Fitting an antibody to a bacterial helix-turn-helix protein

The target is a helix-turn-helix protein from Bradyrhizobium, or possibly one domain of it. The site covers a short loop, the helices on either side, and a patch further along the chain.

Target sequence: MKAKSKSRIDGYVGARIRQSRVALNLNQEQLAKALGISFQQIQNYEKGANGVSAVRLFDICKILNVSLASMFPQDRSESSPRALTHFPADNRTNAA

Starting antibody Fv: VH: EVQLVESGGGVVQPGGSLRLSCAASGFTFSDFDMHWVRQAPGKGLEWVSVIKNDGGNKYYADSVKGRFSISRDDSKNSLYLQMNSLRTEDTALYYCAKEAPYREGGEIYSGIEMDVWGQGTTVTVSS VL: QSVLTQPPSASGTPGQRVTISCSGSSSKIIIPLVNWYQQLPGTAPKLLIYSADKRPSGVPDRFSGSKSGTSASLAISGLQSEDEADYYCAARYNGFGRVFGGGTKLTVL

The predicted pose of the binder on its target:
Amino acid sequence: MKAKSKSRIDGYVGARIRQSRVALNLNQEQLAKALGISFQQIQNYEKGANGVSAVRLFDICKILNVSLASMFPQDRSESSPRALTHFPADNRTNAA
Amino acid sequence: EVQLVESGGGVVQPGGSLRLSCAASGFTFSDFDMHWVRQAPGKGLEWVSVIKNDGGNKYYADSVKGRFSISRDDSKNSLYLQMNSLRTEDTALYYCAKEAPYREGGEIYSGIEMDVWGQGTTVTVSS
Amino acid sequence: QSVLTQPPSASGTPGQRVTISCSGSSSKIIIPLVNWYQQLPGTAPKLLIYSADKRPSGVPDRFSGSKSGTSASLAISGLQSEDEADYYCAARYNGFGRVFGGGTKLTVL
């Protein structure tokens, strides 16, 4: 676990980086070159094996022309009706 | 052998229309984003438009936006440029170009650089 | 193209090294991903360098590319008469668009 562990957030961020990169027709080597870092570091970010610092993620988002917020999971309670919150403005939940 | 052949150029008056075609062979056309690039006589290269391989997301240079329409027919391995409201500034040799491939994780993606170009078709807009 | 600036001309004698610069004036230009095209007289452009410093198969190793800050450079060593051509830098610009530099006419004296 410790030797290969990654957080769920690191996994989400990595997948979003990959998705955004592929959408721009960039391979991992090109993204690495744009950032001035190694190809292996990009691979590790996208696999969620390494966490991405806030500064690095900001730079990635600038290159990929995406918002920083788009790199993180959306809160399901905010976009999906749920009984766990009394959220009147979000009325999609039947159980709420 | 990868090959791109443009056609449909000609002489038109300002305000006229032309439709350019580009016939592709020697590669899986549907895998690649495709471009039009033009070159006015004695001038440099000017990017015109791209159509992505994802079913038709399209982007244009500001100089042609609203007047030109790029399209593709993957079943015919063909790229098109519909040019409307033509101006004398549109006079140029028009090239069709293919993005280079790259492989990642066993998949092929369309790249950034244009690795194969056609020979061009001439458009002249004069009164 | 105003966002990529190249000298309009360059010259050298056979055997010399010549460099051609390409300066980006917009933050929308990713200099490490600049590519270079050679256009011989009367022919279509040919990809010469991609990702600032990589050569496609079939391009002689006397052609090389580099980058620094807001600039990219094409270098031609061992200059030959067949290198007389127009040279264009290009980059992704404003989303999925492309932009070309104004071109550099290389004369071999």

All structures and binding outcomes here are computed, and none has been measured. Antibody residues carry H: or L: for the heavy or light chain, each numbered sequentially, while target residues have no prefix. Each trial alters the template, the best design so far.

Relative to the template, is H:S110V a tighter or a looser binder? Looser, the model predicts. This CDR-H3 serine only grazes N25, yet with valine the antibody cannot be placed reliably. A branched side chain may not fit here.

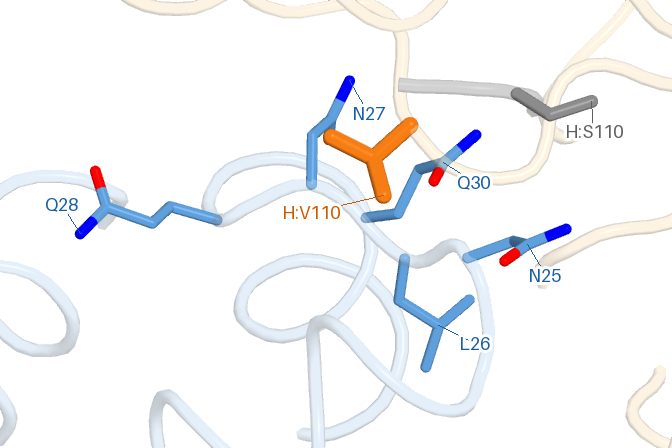
H:S110V overlaid near N25, L26 and N27, with the old side chain gray, the new one orange and target residues blue. Only one of the repeated predictions is pictured each time, with dashes for its possible hydrogen bonds; the text goes by what most predictions agree on, which may be fewer bonds.

Does L:S51D leave predicted binding intact? Yes, essentially untouched. The CDR-L2 serine rests against K33 and makes a backbone hydrogen bond to it. In a shifted pose, aspartate keeps that bond but leans on Q30, hydrogen-bonding there too. The trade looks even, and serine stays.

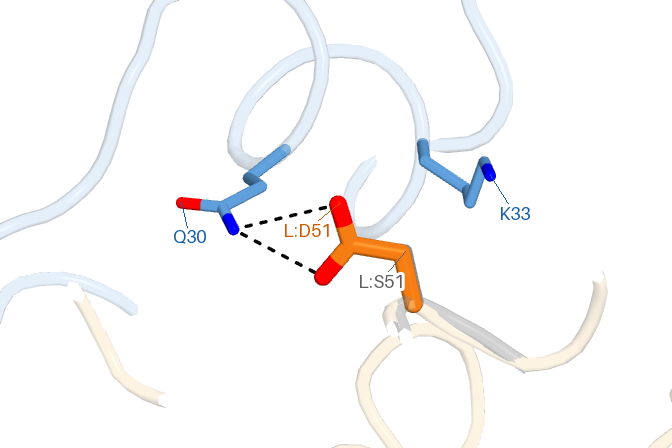
L:S51D beside Q30 and K33.

Which better describes H:S110I, a stronger binder or a weaker one? A weaker one, by prediction. Serine's faint contact with N25 again gives way to an uncertain pose, suggesting that greasy, branched residues suit this spot poorly.

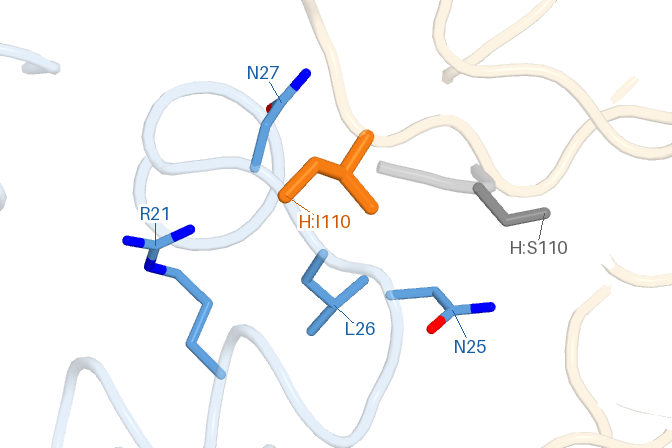
H:S110I overlaid near R21, N25, L26 and N27.

Is H:Y102P harmful or helpful? Harmful, apparently, to modelled binding. The CDR-H3 tyrosine lies against N27, whereas the proline variant finds no dependable pose. Proline removes the aromatic ring and constrains the backbone, and either could matter.

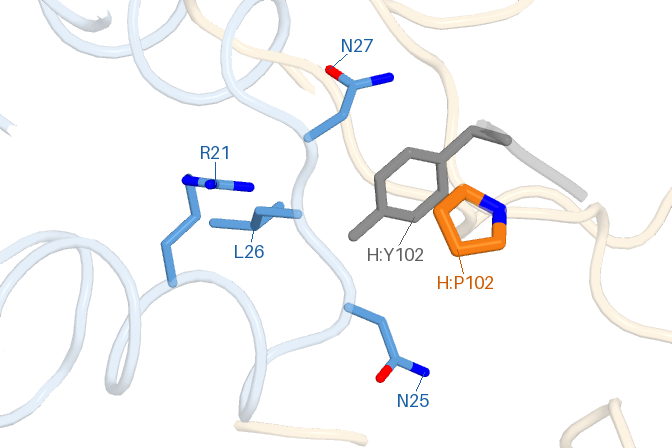
H:Y102P overlaid near N25, L26 and N27.

Do H:K52R and L:K54D together reduce affinity? No, predicted affinity rises sharply, and this becomes the template. In CDR-H2, arginine replaces lysine's hydrogen bond to N25 with one to the A23 backbone. In CDR-L2, lysine pairs with E29 but sits near the positive K33, while aspartate forms a salt bridge with K33 itself. Turning repulsion into attraction plausibly helps, but the pose moves and neither swap is tested alone.

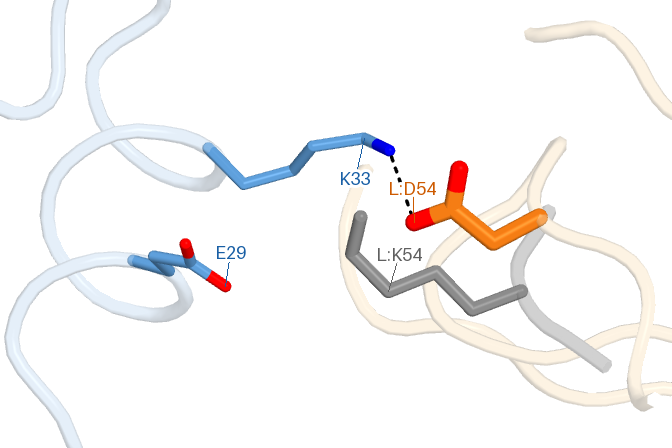
L:K54D beside E29 and K33.

True or false: L:I31F changes binding very little? False; predicted binding deteriorates. Neither residue at this CDR-L1 position holds a steady target contact. The harm seems indirect, as the pose shifts, H:E104 loses its salt bridge to R21 and L:I30 leaves A34.

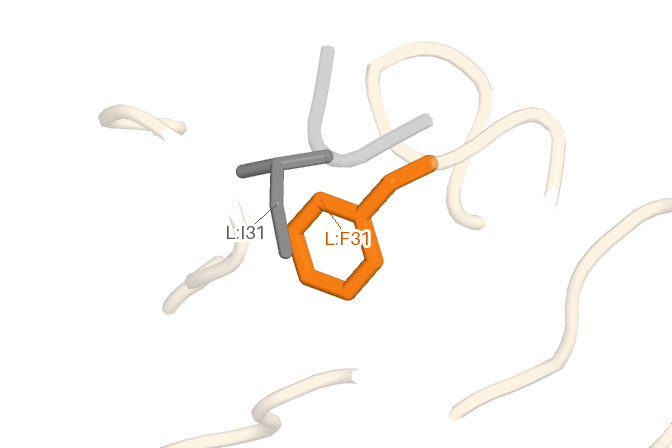
L:I31F, with no target residue close enough to draw.

Does L:L33I make a tighter or a looser binder? Far looser, in the model. The CDR-L1 leucine nestles against Q30 and K33, and isoleucine leaves the pose unresolved. The two are equal in size, so shape probably matters.

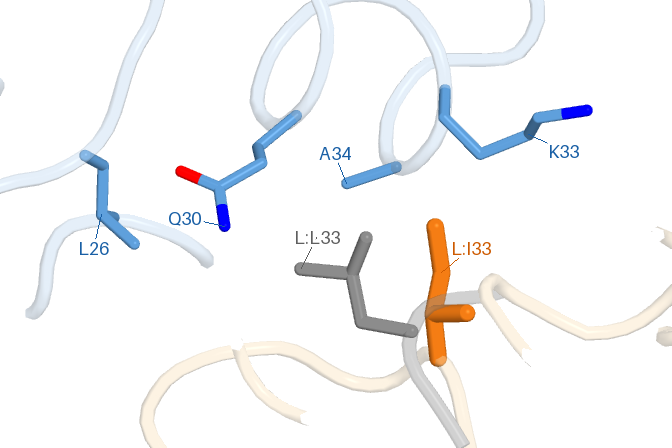
L:L33I with L26, Q30, K33 and A34.

Does combining L:I31F with L:F96I leave binding intact? No, it severely impairs predicted binding. L:I31 has no steady partner, but L:F96 in CDR-L3 covers L24, and the variant has no reliable placement. Since L:I31F alone costs less, losing the ring at L:F96 probably adds to the damage.

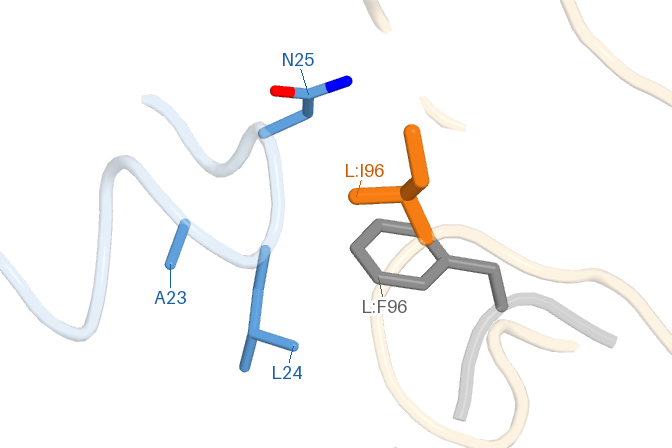
L:F96I with A23, L24 and N25.

Is the variant with L:A52N and L:G95R stronger or weaker? Stronger, the model says, and both swaps join the template. Neither alanine nor asparagine at L:52 engages the target, but the new CDR-L3 arginine reaches L24, as glycine does not. Its long aliphatic stem may explain the gain, though the swaps are not separated. Elsewhere, H:S110 gains a backbone-to-backbone hydrogen bond with N25, and L:I31 meets L26.

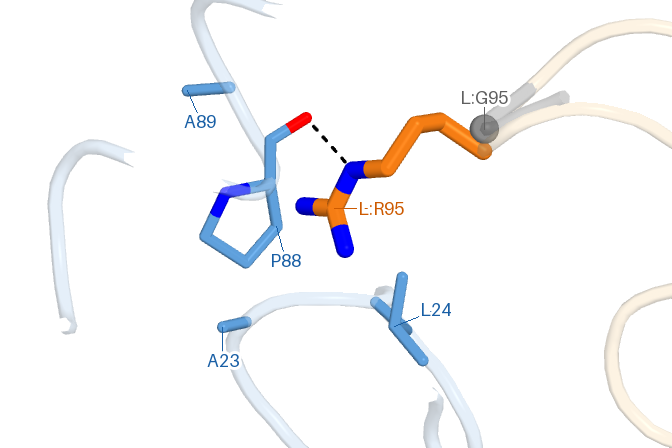
L:G95R with A23, L24, P88 and A89.

Does H:F32S harm or help? It appears to harm computed binding. Neither residue at this CDR-H1 position steadily contacts the target, but the pose moves, parting H:Y102 from Q30 and H:E104 from N27. The ring may support the antibody's loops from within.

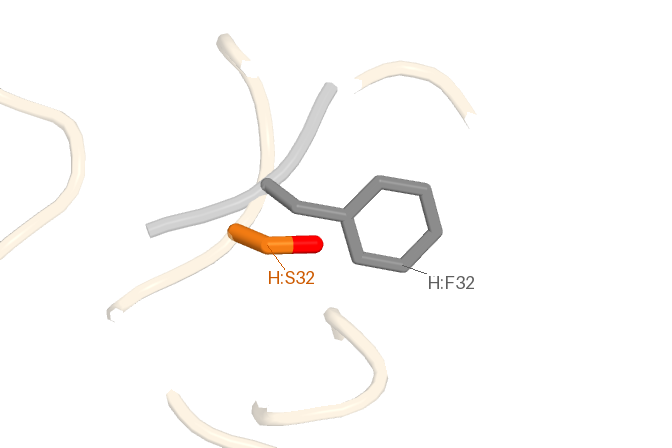
H:F32S, with no target residue close enough to draw.

Do L:R92M and L:F96I reduce affinity? Yes, expected affinity falls steeply. Both original CDR-L3 residues press against L24, and the arginine also hydrogen-bonds to its backbone, which methionine's side chain cannot do. No trustworthy pose emerges, and the blame cannot be divided.

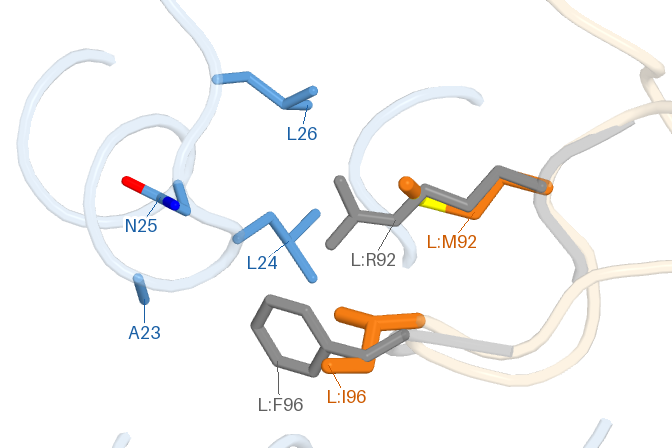
L:R92M and L:F96I overlaid near A23, L24 and N25.

True or false: L:I31F with L:V34L makes little difference? False; modelled binding worsens. By now L:I31 touches L26, Q30, A34 and I63, and shares a backbone hydrogen bond with I63. Phenylalanine loses that bond and the Q30 contact as the pose shifts, perhaps through bulk. Neither residue at L:34 has a steady target contact.

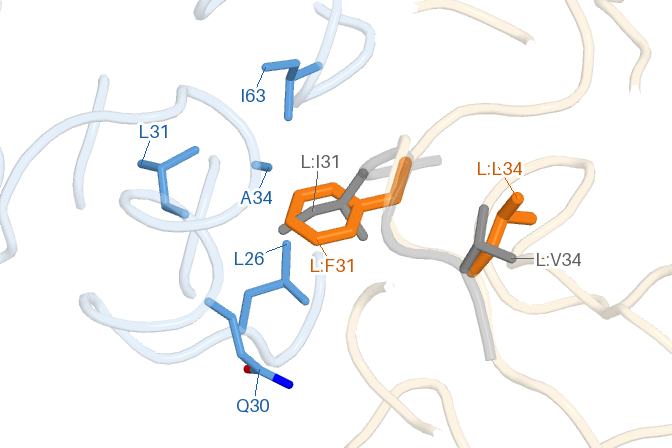
L:I31F and L:V34L with L26, Q30, A34 and I63.

Is H:E104N tighter or looser than the template? Much looser, by prediction. The CDR-H3 glutamate lies along N27 and Q28 and hydrogen-bonds to the Q28 backbone, while asparagine keeps no lasting contact. Exposed backbone amides at the start of a helix welcome negative charge, so asparagine may lack both the charge and the reach.

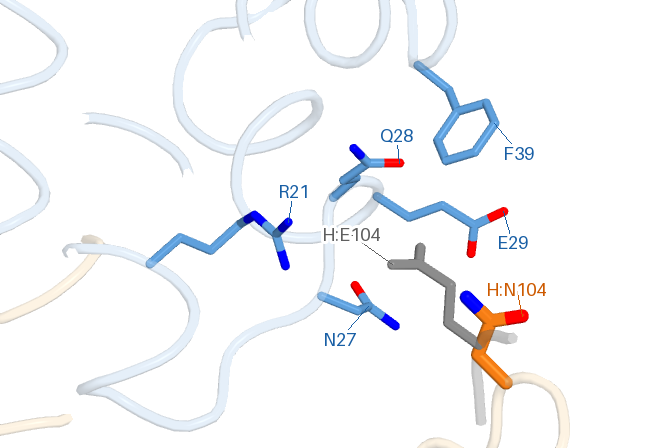
H:E104N with N27, Q28, E29 and F39.

Does binding survive L:L33V and L:R95K intact? No, predicted binding suffers badly. Leucine spans Q30, K33 and A34, whereas valine reaches only A34. Lysine merely brushes L24, where arginine rests more fully. Both losses may contribute.

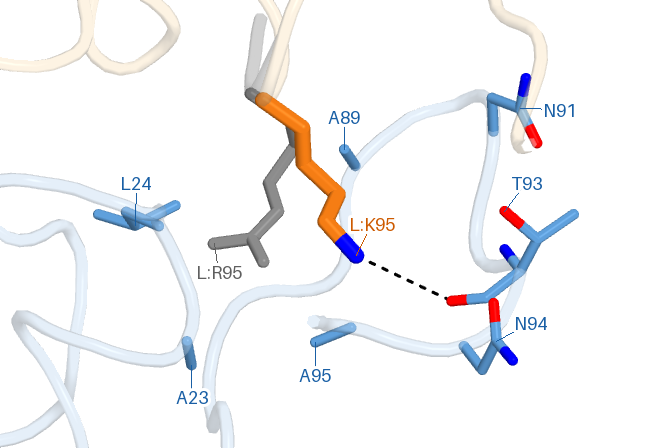
L:R95K with A23, L24 and target tail residues including A89 and N91.

Which describes H:E99A, stronger or weaker? Weaker, in the model. Neither this CDR-H3 glutamate, in the current template, nor alanine has a steady target partner. The pose shifts, with contacts both gained and lost, and these offer no clear explanation.

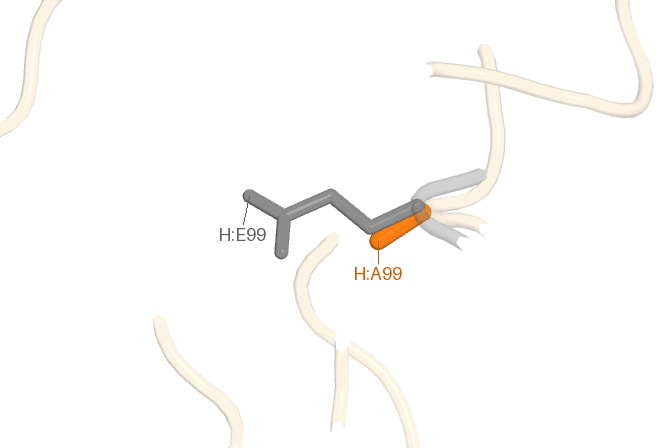
H:E99A, with no target residue close enough to draw.

Is H:Y102H harmful or helpful? Helpful, apparently, to predicted binding, and it enters the template. Tyrosine sits against N27 and Q30, which histidine only skims. In the adjusted pose, however, H:E104 gains a hydrogen bond to the E29 backbone and a contact with F39. A smaller ring may let that neighbor settle without imposing proline's constraint.

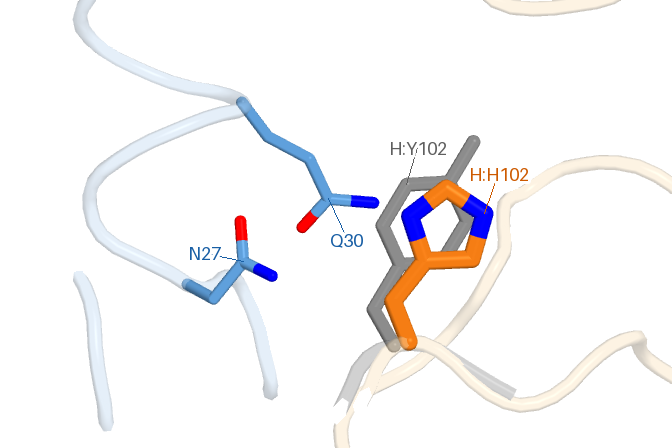
H:Y102H beside N27 and Q30.

Does H:I112N reduce affinity? No, computed affinity seems steady, and the template is unchanged. The CDR-H3 isoleucine leans on L26, while asparagine makes only glancing contact with L26 and Q30. That hydrophobic contact appears dispensable.

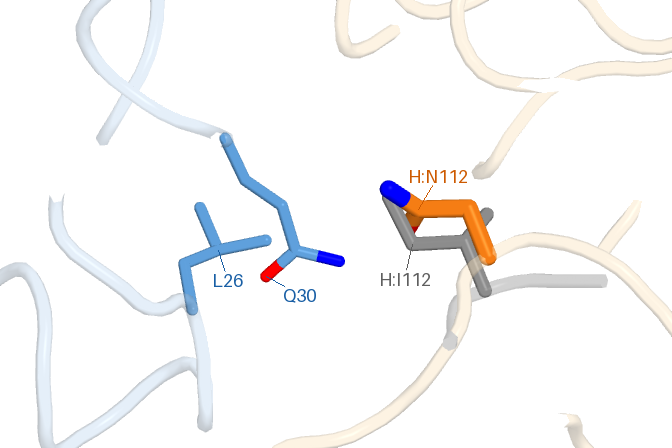
H:I112N beside L26 and Q30.

True or false: H:I112Y with L:F96P changes binding very little? False; predicted binding deteriorates greatly. Tyrosine loses isoleucine's contact with L26, and proline loses phenylalanine's with L24. The pose shifts and disturbs the backbone bonds of H:S110. Tyrosine's bulk, proline's rigidity or the missing ring could each be responsible.

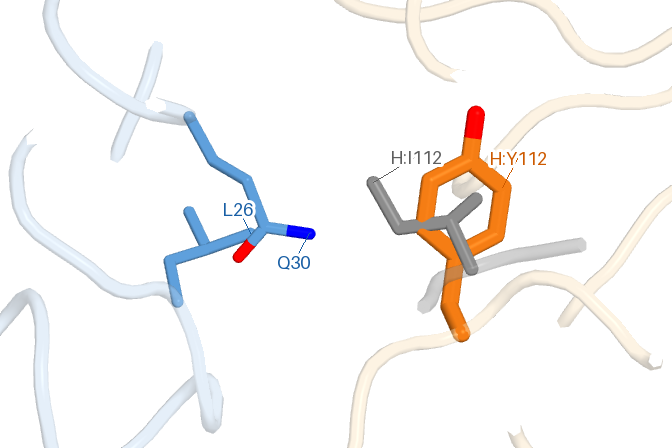
H:I112Y beside L26 and Q30.

The best design carries H:K52R, H:Y102H, L:A52N, L:K54D and L:G95R. It is predicted to bind far better than the start, with a confidently modelled interface.

Final sequence: VH: EVQLVESGGGVVQPGGSLRLSCAASGFTFSDFDMHWVRQAPGKGLEWVSVIRNDGGNKYYADSVKGRFSISRDDSKNSLYLQMNSLRTEDTALYYCAKEAPHREGGEIYSGIEMDVWGQGTTVTVSS VL: QSVLTQPPSASGTPGQRVTISCSGSSSKIIIPLVNWYQQLPGTAPKLLIYSNDDRPSGVPDRFSGSKSGTSASLAISGLQSEDEADYYCAARYNRFGRVFGGGTKLTVL

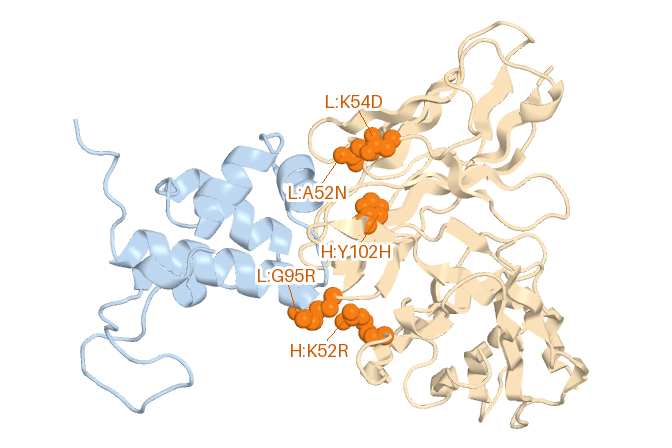
The final complex, with the target pale blue, the antibody pale orange and the changed side chains as orange spheres.

On the heavy chain, the predictions favor a CDR-H3 that follows the target's N25 to N27 loop. That means H:Y109 lying along it, a small serine at H:110 making backbone hydrogen bonds, histidine at H:102, and glutamate at H:104 reaching the backbone of Q28 and E29.

On the light chain, they favor aspartates at L:53 and L:54 facing K33, isoleucine at L:31 against L26, A34 and I63, and leucine at L:33 across Q30, K33 and A34. Around L24, they favor arginine at L:92 and an aromatic ring at L:96.

They argue against branched hydrophobic residues at H:110, proline at H:102, a shorter neutral residue at H:104, phenylalanine at L:31 and reshaping L:L33. Even H:F32 and H:E99, which have no steady target contact when swapped, fare better left alone.